Shaping a helical minibinder against a DUF4145 protein

A lone tryptophan stands out on one helical face of the target, a DUF4145 domain-containing protein from Enterobacteriaceae. Around it lie phenylalanines, aliphatic side chains and a rim of charges. The binder is a 63-residue minibinder with two helices joined by a loop. Every structure and binding effect here is a computational prediction, with no experimental measurement behind it.

Target sequence: MDNLDHDLDVYFTIMKKYPDASDDIPGDLPELIYRHYVEYILGASSPSMIVMGCRSTLEAVCKDKTGSDGKLVNLINQMAETGVIPEALKQWAHTIRIFGNDAVHDSSKFFSHEEAMEIKNITRQLLEFIYSFPVRIERMRQSKK

Starting binder: MKKKSEKEEEEELKEALQKFMEEFSKTLERFKKNPGKFNEKAIKDMEEAQIFFEETFKEVLEE

The tryptophan is target W92. Each candidate is built on the running best, initially the starting binder, and compared with it. Substitutions are always in the binder, and the residues they touch belong to the target.

We begin with E6P+L13Q+E23I, all in the first helix. E6 rests on S143, L13 lies against R136, I137 and M140, and E23 forms a salt bridge with R124. Incorporating these substitutions is predicted to reduce affinity sharply, and the model cannot place the binder reliably. Proline may disturb the helix and glutamine may suit the greasy patch poorly, but the effects cannot be separated.

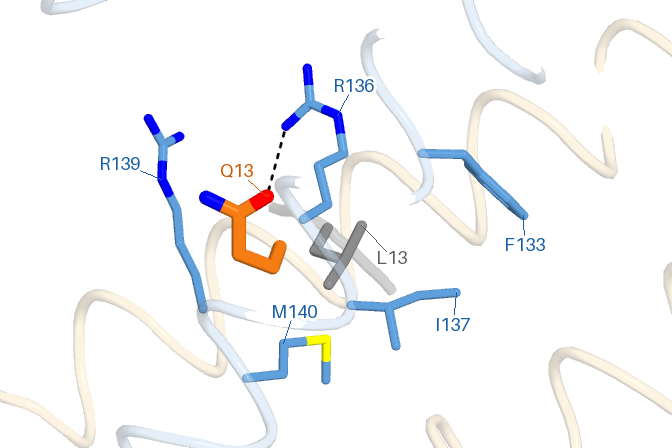
L13Q near target F133, R136, I137 and M140, with the old side chain gray, the new one orange and target residues blue. Throughout, dashed lines are the polar contacts of just the one model drawn; the description keeps to bonds found in a majority of the models.

T27N changes a first-helix threonine that only grazes W92 and E118. The variant is predicted to bind about as strongly, and T27 stays. Asparagine brushes E118, N121, I122 and Q125, apparently trading one marginal fit for another.

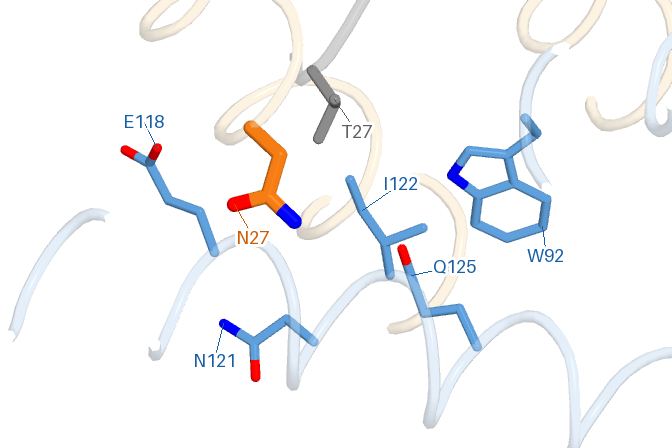
T27N with target W92, E118, N121, I122 and Q125.

In E9M+E23I+F57Y, E9 skims R139, E23 pairs with R124, and F57, in the second helix, rests on F133. Benchmarked against the running best, this variant ranks far lower for predicted binding. M9 still only skims R139, I23 trades the salt bridge for contact with N121 and Q125, and Y57 shifts to F129 and I137. The lost charge pair or a hydroxyl among nonpolar side chains could be responsible.

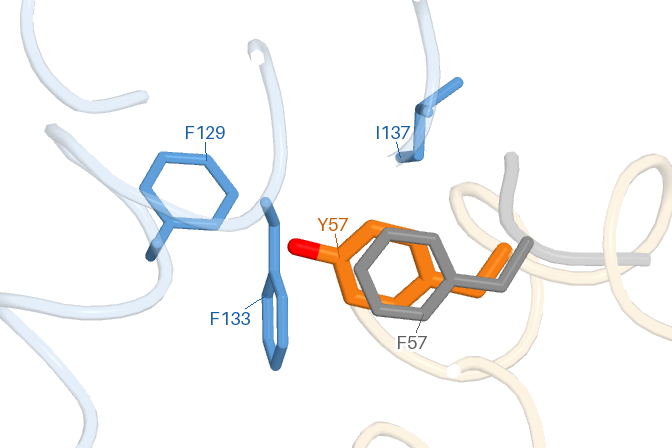
F57Y with target F129, F133 and I137.

E23K+K37V+F52Q alters the partner of R124, a loop lysine that touches I98 and pairs with D102, and a second-helix ring lying on P86 and F129. Incorporating this set is expected to lower affinity greatly. K23 puts a positive charge beside R124, V37 reaches F99 but cannot form a salt bridge, and Q52 makes no lasting contact. Each is a plausible cost.

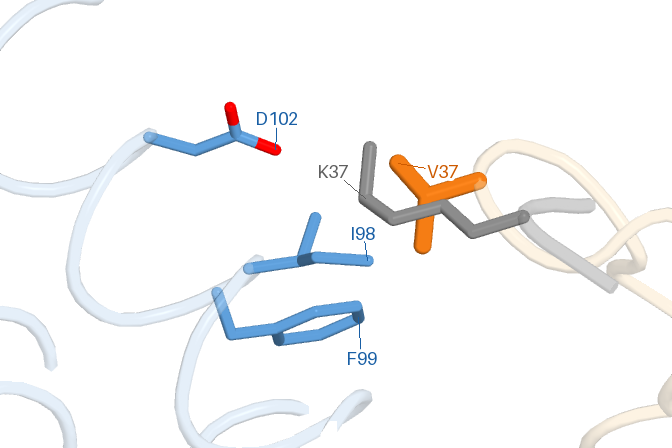
K37V with target I98, F99 and D102.

F31Y+F38M+A42L works around the loop, where F31 touches I122 and both F38 and A42 touch Q91. The variant is expected to bind about as strongly as the running best and is not kept. Y31 hydrogen-bonds to E118, M38 loses steady contact, and L42 just reaches Q91 and T95. Gains and losses may cancel.

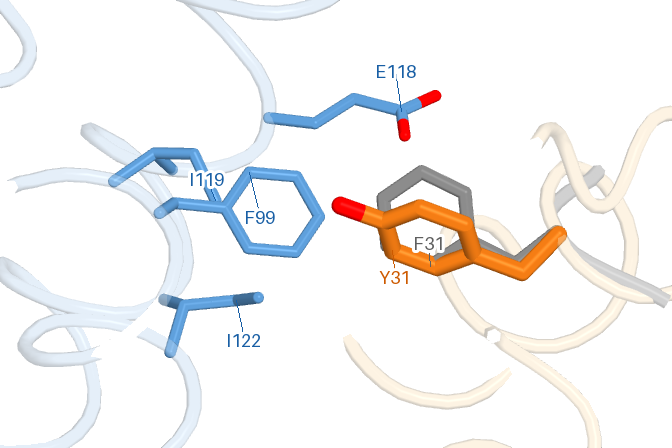
F31Y with target F99, E118, I119 and I122, the old binder overlaid on the new pose.

E9I+F31L+F53M replaces the glutamate skimming R139, the ring on I122, and a second-helix ring on L89 and F129. The variant ranks higher for predicted binding and becomes the running best. I9 settles on R139 and M140, L31 lies against E118, and M53 adds W92 to the old ring's partners. Binder K37 also gains a salt bridge with E115. Broader nonpolar packing may explain the gain, though no single substitution can claim it.

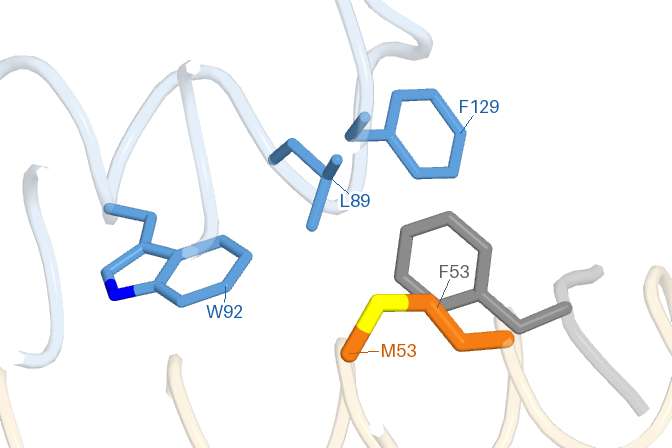
F53M with target L89, W92 and F129.

E10K reverses a first-helix charge that lies on M140 and pairs with K144. Incorporating it is predicted to leave affinity about unchanged, so E10 stays. K10 still lies on M140, now with a like charge nearby. The salt bridge seems to be worth little, perhaps because water screens charges at the edge of a site.

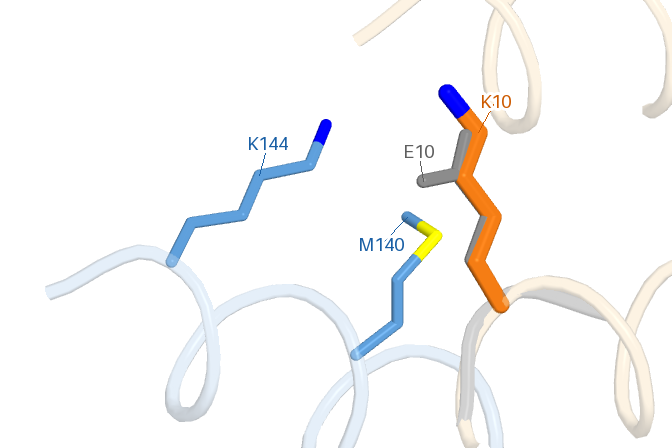
E10K with target M140 and K144.

In A16D+L17M+A42L, A16 touches R136, L17 touches F133, and A42, in the second helix, grazes T95. The variant is predicted to bind more strongly, and all three substitutions carry forward. D16 forms a salt bridge with R136 and touches F133, M17 spans F133 and I137, and L42 covers T95 and F99. Charge pairing and fuller packing both plausibly contribute.

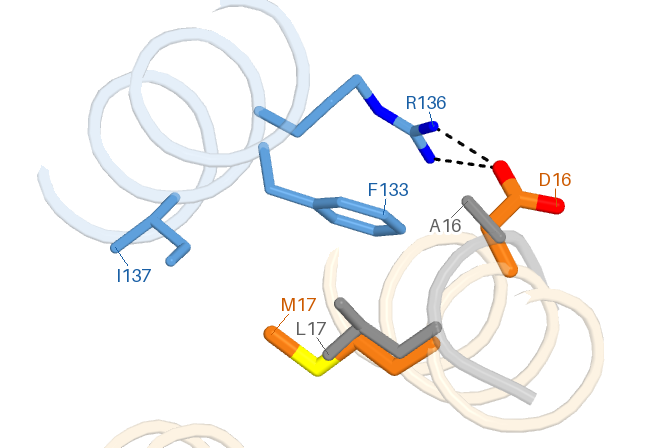
A16D+L17M with target F133, R136 and I137.

M17Y puts an aromatic ring in place of the methionine spanning F133 and I137. Benchmarked against the running best, it ranks far lower for predicted binding. Y17 keeps F133 but misses I137, and binder D16 comes off F133. This substitution stands alone, so the lesson is clearer: a bulky, rigid ring seems to fit here less well than a flexible chain.

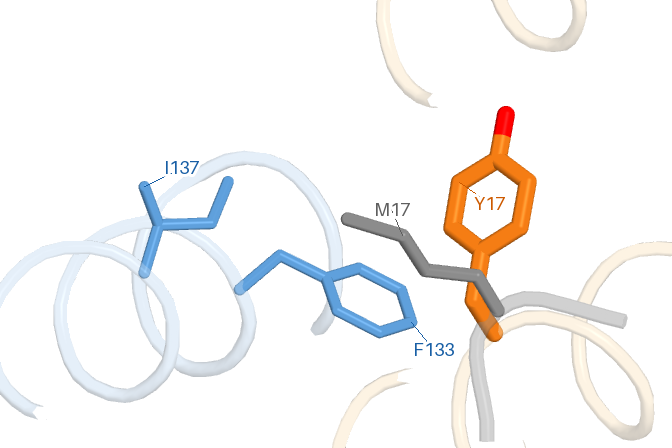
M17Y with target F133 and I137.

M17E+F24L+M46V changes that same methionine, a first-helix ring on W92 and Q125, and a second-helix methionine on I122. Incorporating these is predicted to cut affinity steeply. E17 hardly reaches F133, L24 keeps only W92, and V46 touches W92 instead of I122. Binder L13, M53 and F57 each lose an aromatic partner. A charge beside the hydrophobic patch and smaller side chains in the core probably loosen the fit.

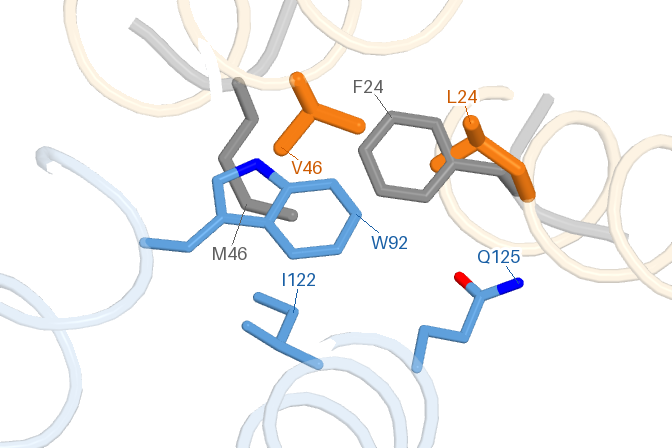
F24L+M46V with target W92, I122 and Q125.

In L13F+E23D+M53L, L13 contacts F133, R136, I137 and M140, E23 now only brushes Q125, and M53 contacts W92 and F129. The variant is expected to bind less strongly. D23 pairs with R124, but F13 misses F133, L53 misses W92, and binder M17 comes off I137. The salt bridge apparently cannot make up for the lost packing.

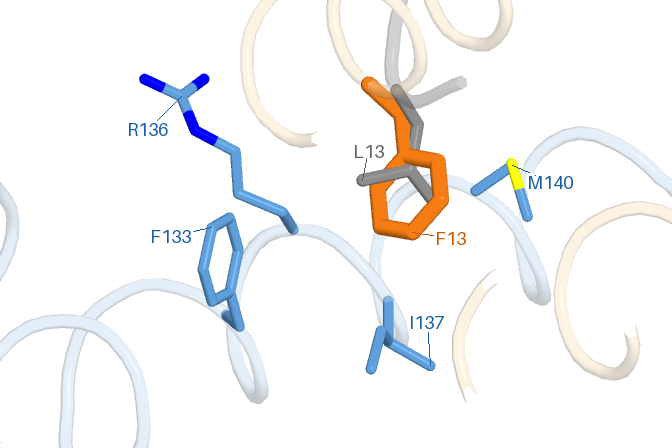
L13F with target F133, R136, I137 and M140.

V60F enlarges a valine that rests on I137 near the end of the second helix. The variant ranks lower for predicted binding. F60 reaches both I137 and M140, but binder I9 loses M140 and binder R30 loses its packing on E118. The ring may displace useful contacts as it makes its own.

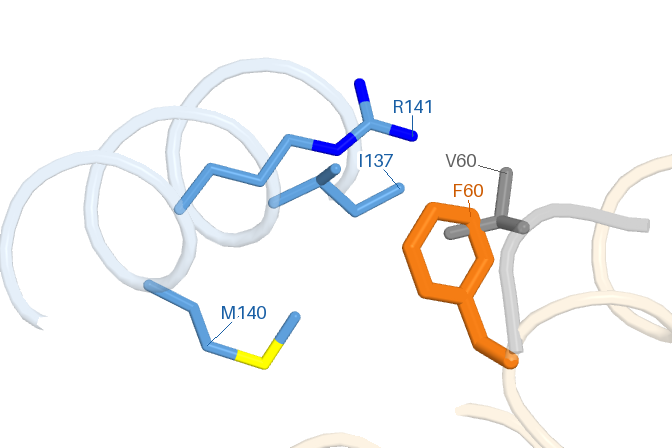
V60F with target I137, M140 and R141.

E6A+F38S+F57H replaces a glutamate on S143 and K144, the loop phenylalanine now nestled among F99, E118, I119 and I122, and the ring on F129 and F133. Incorporating the set is expected to reduce affinity severely, and no trustworthy pose emerges. Swapping two well-packed phenylalanines for polar residues is the likely cause, though there are no contacts to check.

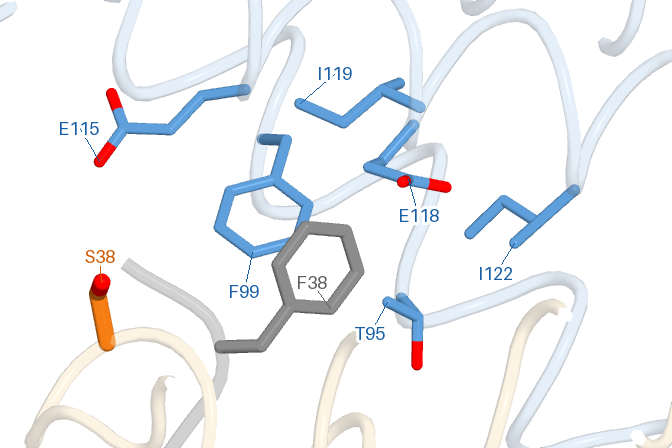
F38S with target F99, E118, I119 and I122, the variant overlaid on the earlier design's pose.

L13K+M17F+F20I alters three first-helix residues that all touch F133. L13 also meets R136, I137 and M140, M17 meets I137, and F20 meets Q125, E128 and F129. The variant is predicted to bind far less strongly, and its placement is uncertain. Lysine near R136, a ring at 17 and a smaller residue at 20 could each upset this patch.

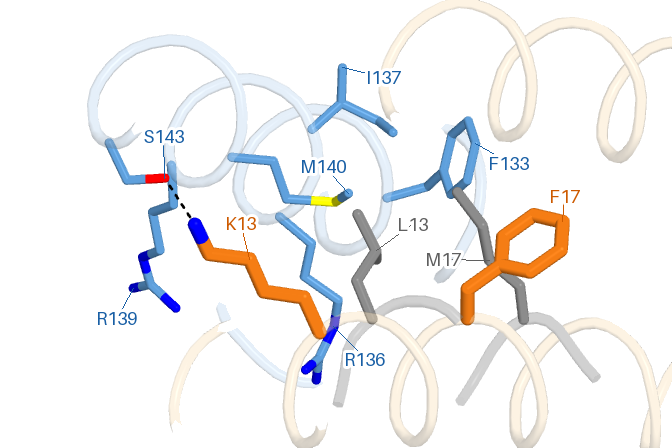
L13K+M17F with target F133, R136, I137 and M140.

F38L changes only the loop ring seated among F99, E118, I119 and I122. Benchmarked against the running best, it ranks lower for predicted binding. L38 moves to T95, I98 and F99, and binder K37 loses its hydrogen bonds to E115 and the F110 backbone. The ring seems to position its neighbor as well as fill a hollow. Its replacement in the earlier, neutral F31Y+F38M+A42L came before it occupied this spot.

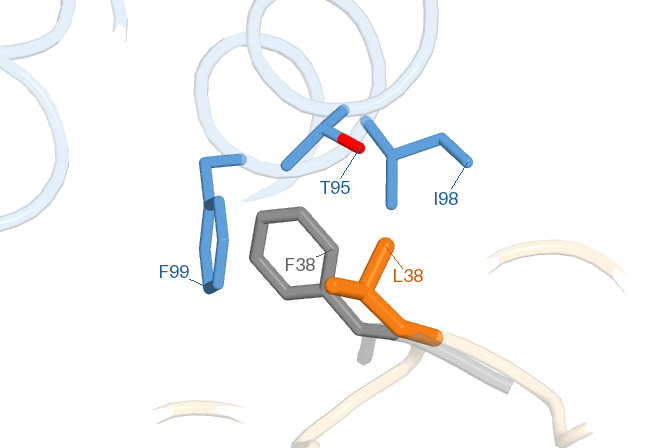
F38L with target T95, I98 and F99, the old binder overlaid on the new pose.

L31I moves the branch point of a side chain lying against E118. Incorporating it is not predicted to alter affinity appreciably, and L31 stays. I31 makes the same contact, suggesting that exact shape matters little here.

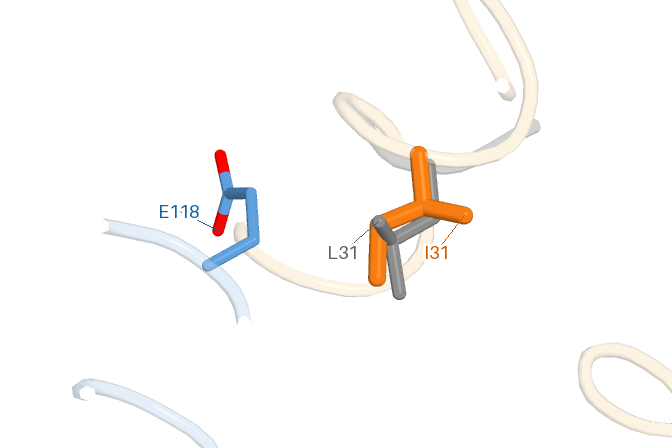
L31I with target E118.

L13D+M17V+F57Y returns to the F133 patch, where L13 also touches R136, I137 and M140, M17 touches I137, and F57 touches F129. The variant is predicted to bind less strongly. D13 forms salt bridges with R136 and R139, but it and V17 both miss I137, while Y57 leaves the two phenylalanines for M140. New charge pairs again seem a poor exchange for nonpolar packing.

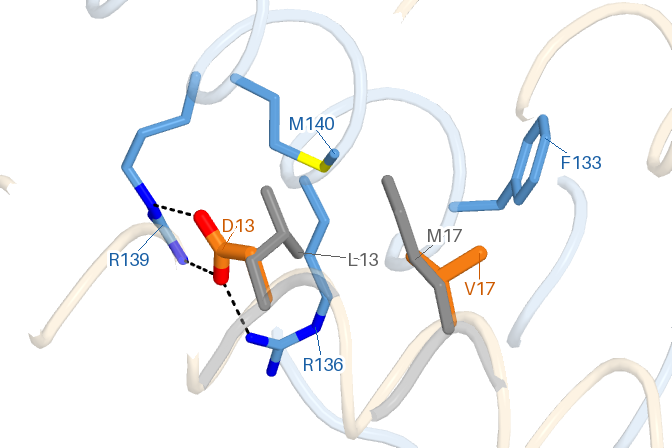
L13D+M17V with target F133, R136, R139 and M140, the old binder overlaid on the new pose.

F38S+F52Y+E63D changes the loop ring among F99, E118, I119 and I122, the ring on P86, A88 and F129, and the terminal glutamate paired with R141. The variant ranks lower for predicted binding. Y52 keeps the same partners, but S38 has no stable contact, the shorter D63 loses the salt bridge, and binder K37 again loses hydrogen bonds. The resemblance to F38L makes position 38 the main suspect.

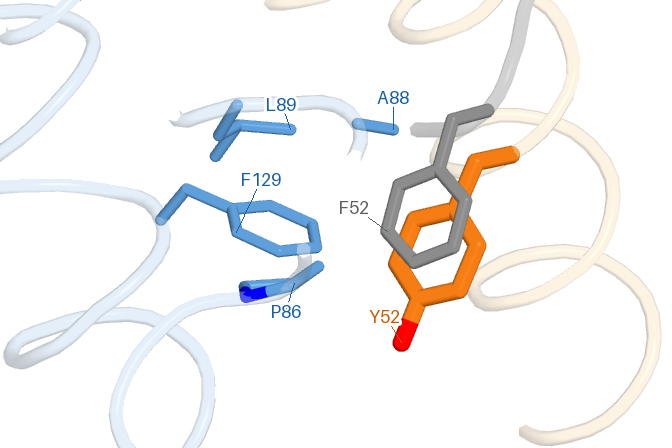
F52Y with target P86, A88, L89 and F129.

M46L replaces the second-helix methionine lying on I122. Incorporating it is predicted to boost affinity, and it becomes the running best. L46 packs against W92 instead, and its compact, branched shape may suit the flat indole ring. Touching W92 is no guarantee, since V46 does so too in a much poorer candidate, albeit with other substitutions.

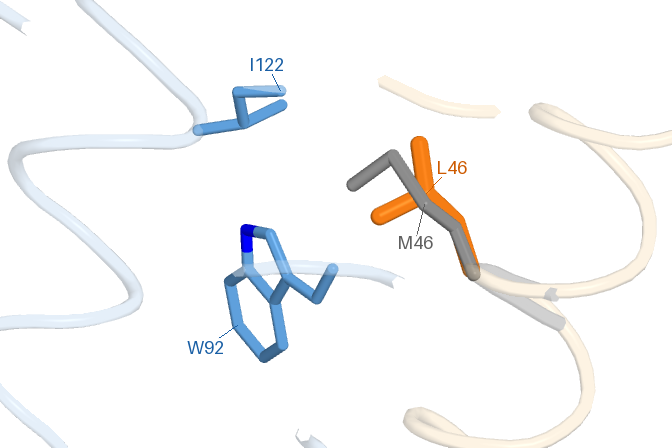
M46L with target W92 and I122.

The overall best design therefore carries E9I+A16D+L17M+F31L+A42L+M46L+F53M. It ranks far above the starting binder for predicted binding, and its modelled interface is confident.

Final binder: MKKKSEKEIEEELKEDMQKFMEEFSKTLERLKKNPGKFNEKLIKDLEEAQIFMEETFKEVLEE

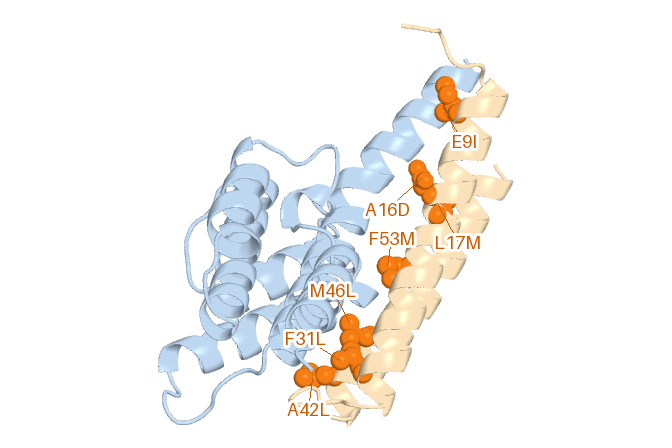
The final complex, with the target pale blue, the binder pale orange and side chains that differ from the start as orange spheres.

The predictions favor a continuous nonpolar surface fitted to this target's aromatic residues. Binder F24, L46 and M53 gather around target W92, while binder L13, M17, F20, F52 and F57 cover the stretch containing target F129, F133 and I137. Binder I9 and L42 extend that surface to target M140 and F99. Single substitutions give the clearest evidence, favoring methionine over tyrosine at binder position 17, phenylalanine over leucine at 38, leucine over methionine at 46 and valine over phenylalanine at 60.

At the rim, the favored design pairs binder D16, E23, K37 and E63 with target R136, R124, E115 and R141, respectively, although none of these pairs is tested alone. Binder positions 10, 27 and 31 tolerate the changes tried. The predictions disfavor extra bulk at 17 and 60, giving up the ring at 38, and combinations that put polar or charged side chains at 13, 17 or 57, even when they bring new salt bridges.